# Minibinder contacts on a Bacteroidota DinB-like domain-containing protein

Target sequence: MDNFIQDFEVLIAAFPSELSAIDTIAFSAKPVPERWSKKEILGHLIDSAMTNYLRFIRAQSEENPQIFYTQDDFCENANYQQSETKQLLDLWLALNKQLLFLFKTLITKSLTMRKCNDLTLAFLMEDYVAHLNHHRQQILS

Starting minibinder, 75 residues: SLPEELAREAIEVIKPDPDQGPYLVNFLEQFLRRAPGMSEEEAAEGLADLLRAALMTVDDPEARRQIRELLAAAQ

The predicted pose of the binder on its target:
């Protein structure tokens, strides 16, 4: 089992409790109007999970698909700041559990050398977990 | 080396992004620490991968244009 898979498993198990421990007012507070709240950062992680899920699905059939999104637009349009926190947490958890299953499936099927955005799926998996951990640290600081 | 110079330029382009900048800059800094032990071809390929990753998360049109120029120079 690759180290990033173990890291991802640990993160999925730990992050919901870590999020629940954050004071509700602090979680939704925007440092300034132009900056994301911790809640909006959680929303961004949902956007990342959904977009990357599509990357890992489509790359199994399409050759090197080009799949991008504009993170500020997604965050703005999704209105995470006004969403219920429990709903966002439940969605984040469900997406990431399924994404972990998909990573293991791609490894088992030996499909990790397929490409998306000119990058191997192996690279994209490790990048996904590192990006998730970066924002987890941002939320918990 | 050329990949190291391009990585330093990429850091300056990316670091103004307050939310994604630290994530991407961290990878570029790690790259710079490892690059002296790489062949120039390995370093160029590694940098290109990081620049492609940056294009997945950077929204600002001017920053994106500069990253694309750096990617072209790395290839």
């Amino acid at each position: 089992m690759d180290n990033f898979i173990q890291d991802f498993e640990v993160l999925i198990a730990a992050f919901p409790s870590e999020l629940s421990a954050i004071d509700t007012i602090a979680f939704s507070a925007k440092p300034v109007p132009e900056r994301w709240s911790k809640k909006e950062i959680l929303g961004h992680l949902i956007d990342s999970a959904m977009t990357n899920y599509l990357r890992f699905i489509r790359a199994q059939s399409e050759e090197n698909p080009q799949i991008f999104y504009t993170q500020d637009d997604f965050c703005e349009n999704a209105n995470y700041q006004q969403s219920e926190t429990k709903q966002l947490l439940d969605l984040w958890l469900a997406l990431n559990k399924q994404l972990l299953f998909l990573f293991k499936t791609l490894i088992t099927k030996s499909l990790t050398m397929r490409k998306c955005n000119d990058l191997t799926l192996a690279f994209l998996m490790e990048d996904y977990v590192a990006h998730l951990n970066h924002h987890r640290q941002q939320i918990l600081s | 080396s050329l990949p190291e110079e391009l990585a330093r330029e990429a850091i300056e382009v990316i670091k103004p992004d307050p939310d994604q900048g630290p994530y991407l800059v961290n990878f570029l800094e790690q790259f710079l620490r490892r690059a002296p032990g790489m062949s120039e071809e390995e370093a160029a390929e590694g940098l290109a991968d990081l620049l492609r990753a940056a294009l997945m998360t950077v929204d600002d049109p001017e920053a994106r244009r500069q990253i694309r120029e750096l990617l072209a120079a790395a290839q």

The site on this DinB-like protein includes a histidine cluster (H44, H131, H134, H135), an acidic patch (E126, D127) and a hydrophobic patch (F68, L119, F123, L124). Target stretches E34 to W36 and Y69 to D72 complete it. The binder meets these with helices 2 and 3 and their adjoining loops.

All structures and binding outcomes here come from computation, with nothing measured. Each variant is built on the incumbent, the best design so far, and compared with it. Swaps always name binder residues.

## The hydrophobic patch

A quick pass on M56->W/T57->Q predicts much weaker binding. In the starting design, binder M56 on helix 3 nestles among target F68, N117, L119 and L124, while the backbone of binder T57 hydrogen-bonds to target Q71. The variant cannot be placed reliably on the target, so its contacts are unknown. A rigid indole may be too bulky for a space that suits flexible methionine, though either swap could be responsible.

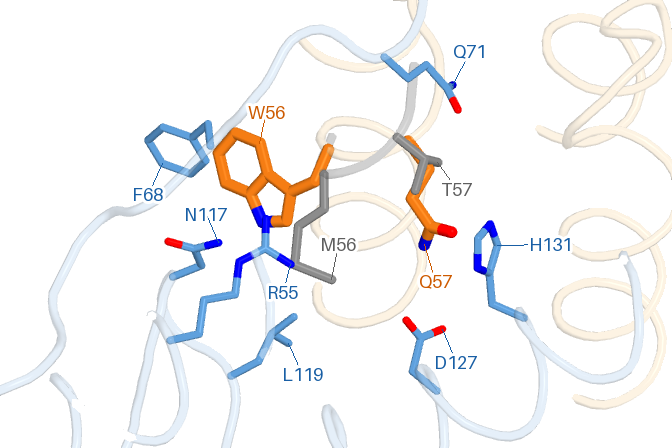
M56->W/T57->Q near target F68, Q71, N117 and L119, with old side chains in gray, new ones in orange and target residues in blue. These views use one predicted model apiece and draw its polar contacts as dashes; the discussion ignores those that don't recur across predictions.

The predicted consequence of D17->P/M56->V is greatly weakened binding. Binder D17 sits in a loop with no lasting target contact, and again no dependable bound structure emerges. Short, branched valine may fail to reach the surface that methionine covers, and proline could also distort the loop. The starting design remains the incumbent.

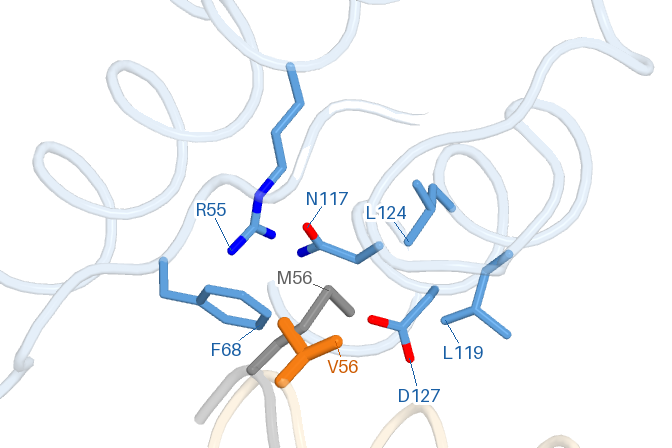
M56->V beside target F68, N117, L119 and L124.

## The histidine cluster and its neighbours

If D19->L/Y23->I is tested, it is expected to come out behind the incumbent. Binder loop residue D19 forms a salt bridge with target R35 and hydrogen bonds with H134 and Q138; leucine trades these for packing against target W36, I41, H44 and H135. On helix 2, binder Y23 hydrogen-bonds to target D127 and lies across A130, H131 and H134, whereas isoleucine keeps only the histidine contacts. The new packing apparently does not repay the lost polar bonds.

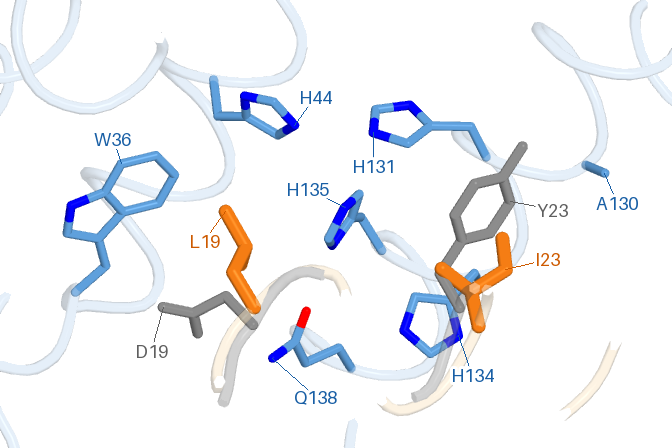
D19->L/Y23->I with target W36, H44, H131, H134 and Q138.

Modelled binding of the target after D17->F/Q20->E improves greatly. Binder Q20 on helix 2 hydrogen-bonds to target H44, Q71 and H135, while glutamate bonds to H44, H131 and H135. Nearby, binder F27 gains contact with target D127, and binder Y23 loses its bond to that residue's backbone. A carboxylate is a strong hydrogen-bond acceptor and plausibly suits clustered histidines. Since neither residue at position 17 steadily touches the target, E20 is the likelier cause, although no variant isolates it. Both swaps carry forward.

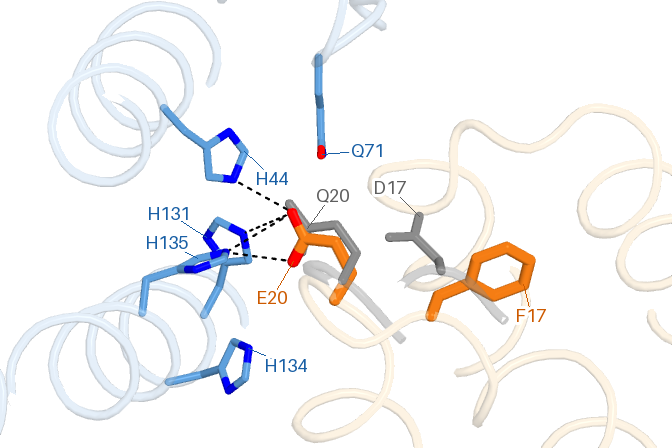
D17->F/Q20->E with target H44, Q71, H131 and H135.

Against the target, the T57->K variant is predicted to perform better than the incumbent. Lysine keeps this helix 3 position's backbone hydrogen bond to target Q71, adds a salt bridge to D127 and leans on H131. Its longer reach probably explains the gain. Elsewhere, binder D19 and E20 pick up packing contacts while P22 and F27 shed some. K57 joins the incumbent.

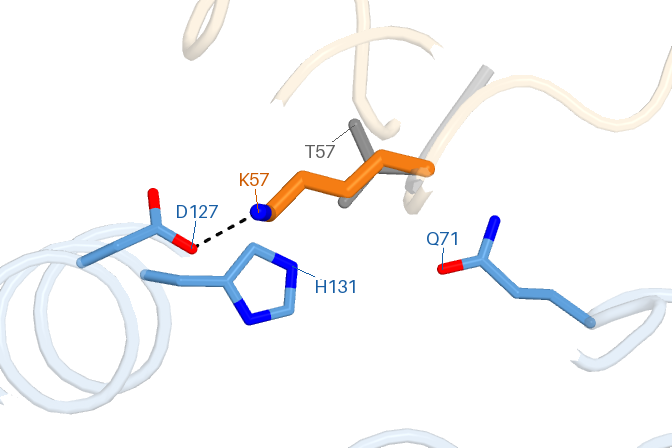
T57->K among target Q71, D127 and H131.

## Helix 3 and the loop beyond it

L55->A/M56->I appears strongly detrimental to predicted binding. Binder L55 only grazes target F68, and alanine makes no consistent contact. Binder M56 reaches target R55, F68, N117, L119 and L124 in the incumbent, but isoleucine retains just F68 and N117. Together with the tryptophan and valine variants, this suggests that hydrophobicity alone is insufficient and that methionine's long, unbranched shape matters.

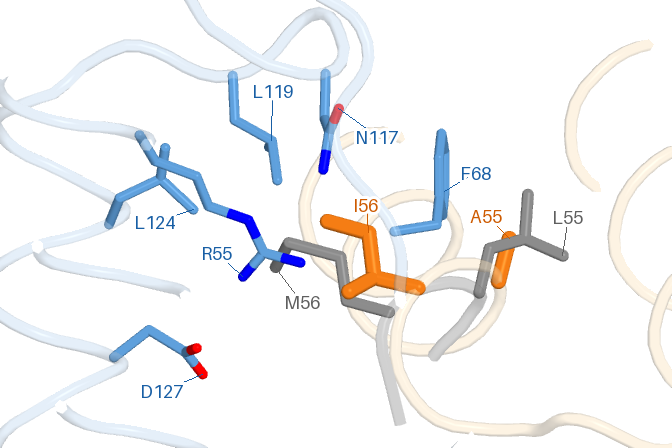
L55->A/M56->I facing target R55, F68, N117, L119 and L124.

At a quick pass, L55->S/D59->S seems to hurt modelled binding severely. Serine at 55 brushes target F68 much as leucine does. Binder loop residue D59 rests against target T70 and Q71 and hydrogen-bonds to the backbone of Q71 and D72, despite the latter's like charge. Serine there keeps only the T70 contact, and binder M56 also loses target R55. The missing backbone bonds are a likely cost, though serine at 55 could also destabilize the helix.

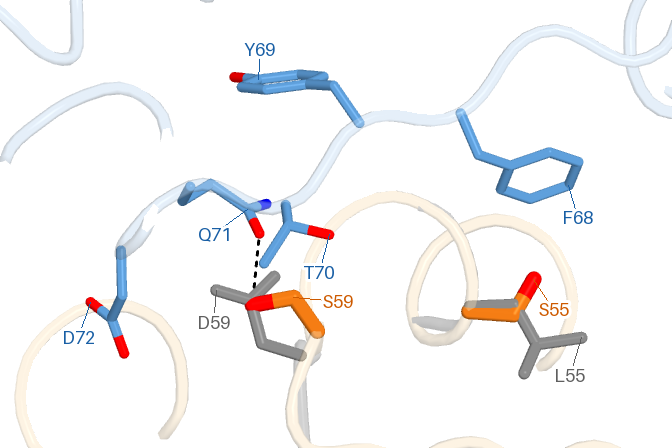
L55->S/D59->S along target F68, T70, Q71 and D72.

## The loop into helix 2 and the face of helix 3

The computed consequence of D19->N/A53->G is preserved binding. Asparagine gives up aspartate's links to target R35, H134 and Q138, but stays against W36 and hydrogen-bonds to the backbone of E34 and W36. On helix 3, binder A53 touches target F123, while glycine only skims L119. Binder E20 adds packing with target H44. Gains and losses may offset each other, and neither swap is kept.

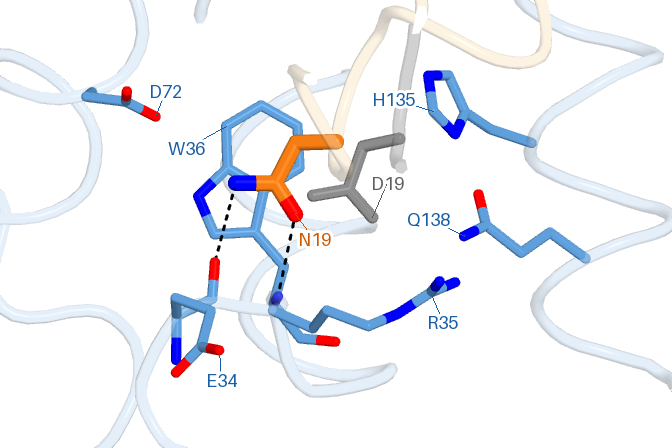
D19->N near target E34, R35, W36 and Q138.

If E20->A/A53->D is tested, the prediction puts it far behind the incumbent. Alanine loses all of glutamate's hydrogen bonds to the target histidines. Aspartate at 53 still touches target F123 but brings negative charge close to D127. The binder also loses the D19 salt bridge to target R35 and the M56 contact with target R55. Both lost bonding and charge repulsion could contribute.

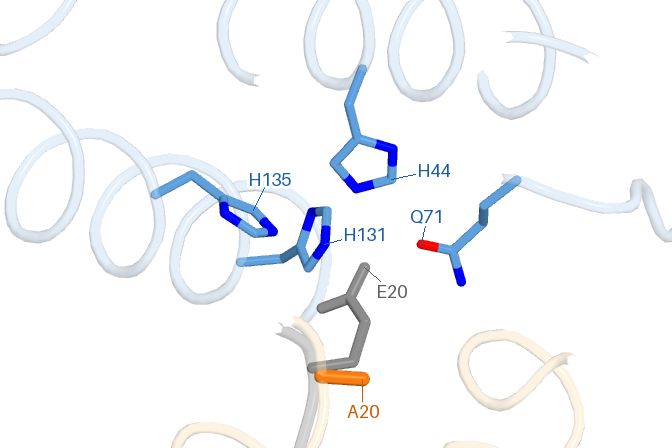
E20->A opposite target H44, Q71, H131 and H135.

## Helix 2 and the acidic patch

After D19->Q/F27->R, predicted binding of the target improves. Glutamine keeps the contact with target W36 but none of aspartate's polar bonds. On helix 2, binder F27 scarcely reaches target A130, whereas arginine forms salt bridges with E126 and D127. Matching the acidic patch with a positive charge is the more plausible source of the gain, although the swaps are not separated. Both enter the incumbent.

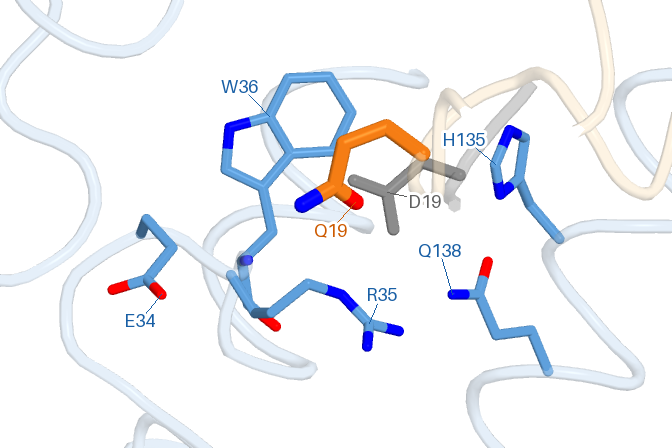
D19->Q beside target R35, W36 and Q138.

Against the target, the Y23->H/D59->H variant is expected to perform worse than the incumbent. Histidine at 23 retains tyrosine's packing and a hydrogen bond to target D127, but lacks the bonds that tyrosine now makes to the backbone of D127 and H131. Histidine at 59 stays against target T70 and bonds to Q71 and the Y69 backbone, replacing aspartate's hold on the Q71 and D72 backbone. Binder E20 also loses some packing. The original polar groups may simply be better positioned.

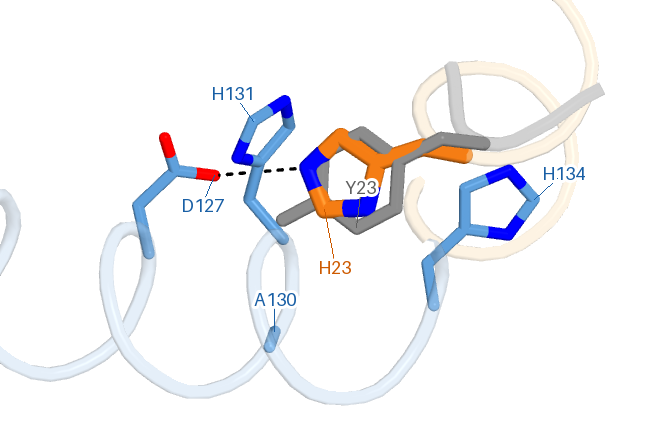
Y23->H against target D127, A130, H131 and H134.

Y23->K/R27->E appears highly detrimental to computed binding. Lysine covers the same target residues as tyrosine and forms a salt bridge with D127, but loses the bonds to the target backbone. Glutamate at 27 removes arginine's salt bridges and places a like charge near target D127. That reversal probably accounts for much of the loss, which occurs even though binder Q19 gains hydrogen bonds to target H134 and Q138.

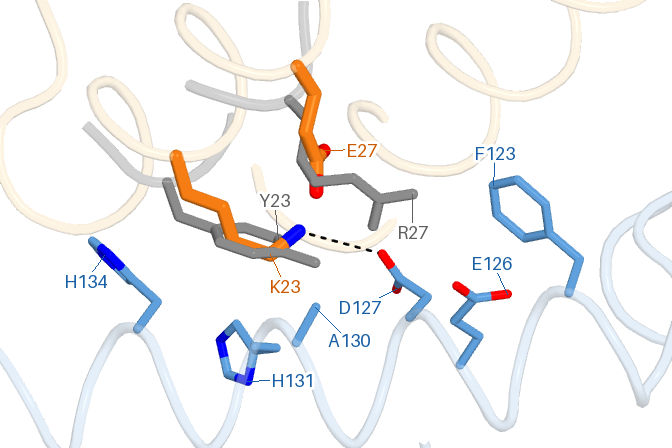
Y23->K/R27->E with target E126, D127, A130, H131 and H134.

A quick pass on K57->Y predicts little change in binding. Tyrosine lacks lysine's backbone bond to target Q71, exchanges the D127 salt bridge for a hydrogen bond and packing, and still lies against H131. Reaching D127 and H131 therefore seems more important here than carrying a positive charge. The incumbent keeps K57.

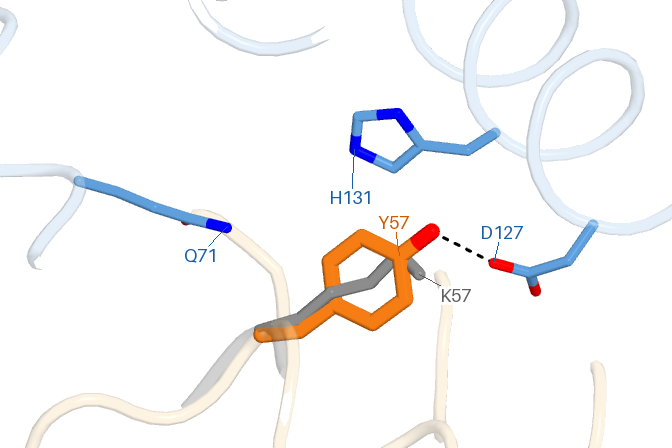
K57->Y among target Q71, D127 and H131.

## The rim around target R35 and W36

The expected consequence of Q19->R/L50->F is roughly unchanged binding. Like glutamine, arginine touches target W36, and it adds a hydrogen bond to the E34 backbone and a salt bridge with D72. Phenylalanine on helix 3 settles against target F123, which leucine hardly meets. However, binder P18 loses target R35, and binder K57 loses its backbone bond to target Q71. These changes may cancel out, and neither swap carries forward.

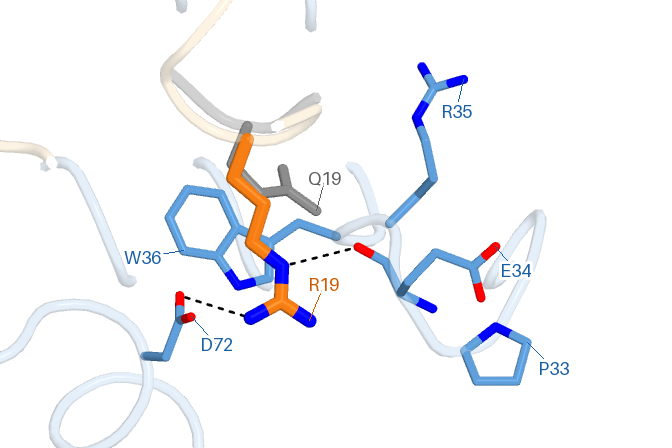
Q19->R near target E34, R35, W36 and D72.

If P18->L/R27->P is tested, it is predicted to trail the incumbent. Binder loop residue P18 rests on target R35, and binder R27 pairs with target E126 and D127. Neither replacement holds a stable contact. Beyond removing the salt bridges, proline at 27 may disturb helix 2, because it has no backbone NH to donate.

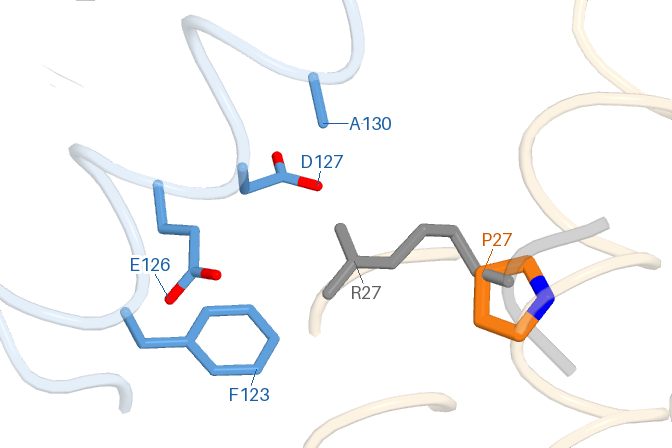
R27->P opposite target F123, E126, D127 and A130.

Modelled binding of the target after Q19->I remains comparable. Isoleucine sits against target W36 just as glutamine does, suggesting that this loop position does not need a polar side chain. The incumbent retains Q19.

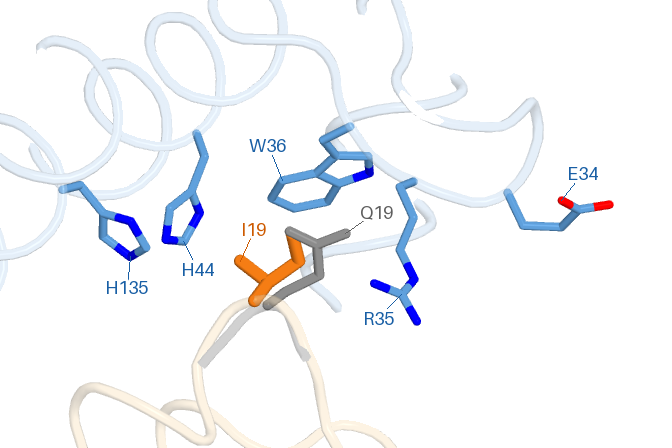
Q19->I beside target E34, R35 and W36.

## The whole interface

The best design overall carries D17->F/D19->Q/Q20->E/F27->R/T57->K. It is predicted to bind far better than the starting design, and its interface is modelled with confidence.

Final sequence: SLPEELAREAIEVIKPFPQEGPYLVNRLEQFLRRAPGMSEEEAAEGLADLLRAALMKVDDPEARRQIRELLAAAQ

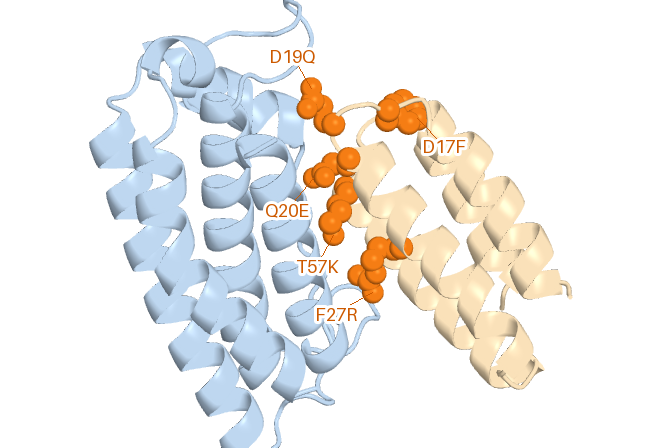
The final complex, with the target in pale blue, the binder in pale orange and side chains that differ from the start as orange spheres.

## What the target wants

On binder helix 2, the predictions favor glutamate at 20 for the target's histidine cluster, tyrosine at 23 to combine packing with hydrogen bonds, and arginine at 27 for target E126 and D127. On helix 3, they favor slender, flexible methionine at 56 for the hydrophobic patch, and a long hydrogen-bond donor at 57, lysine or tyrosine, that reaches target D127 and H131. Aspartate at binder 59 suits the backbone of target Q71 and D72. Most of these preferences are inferred from paired swaps, with position 57 the best isolated.

Binder position 19 accepts varied side chains that stay against target W36, and extra contacts there bring no evident gain. The predictions disfavor variants with branched or bulky residues at binder 56, negative charge at 27 or 53 near the acidic patch, proline in helix 2, or replacements that give up the hydrogen bonds of binder E20, Y23 and D59.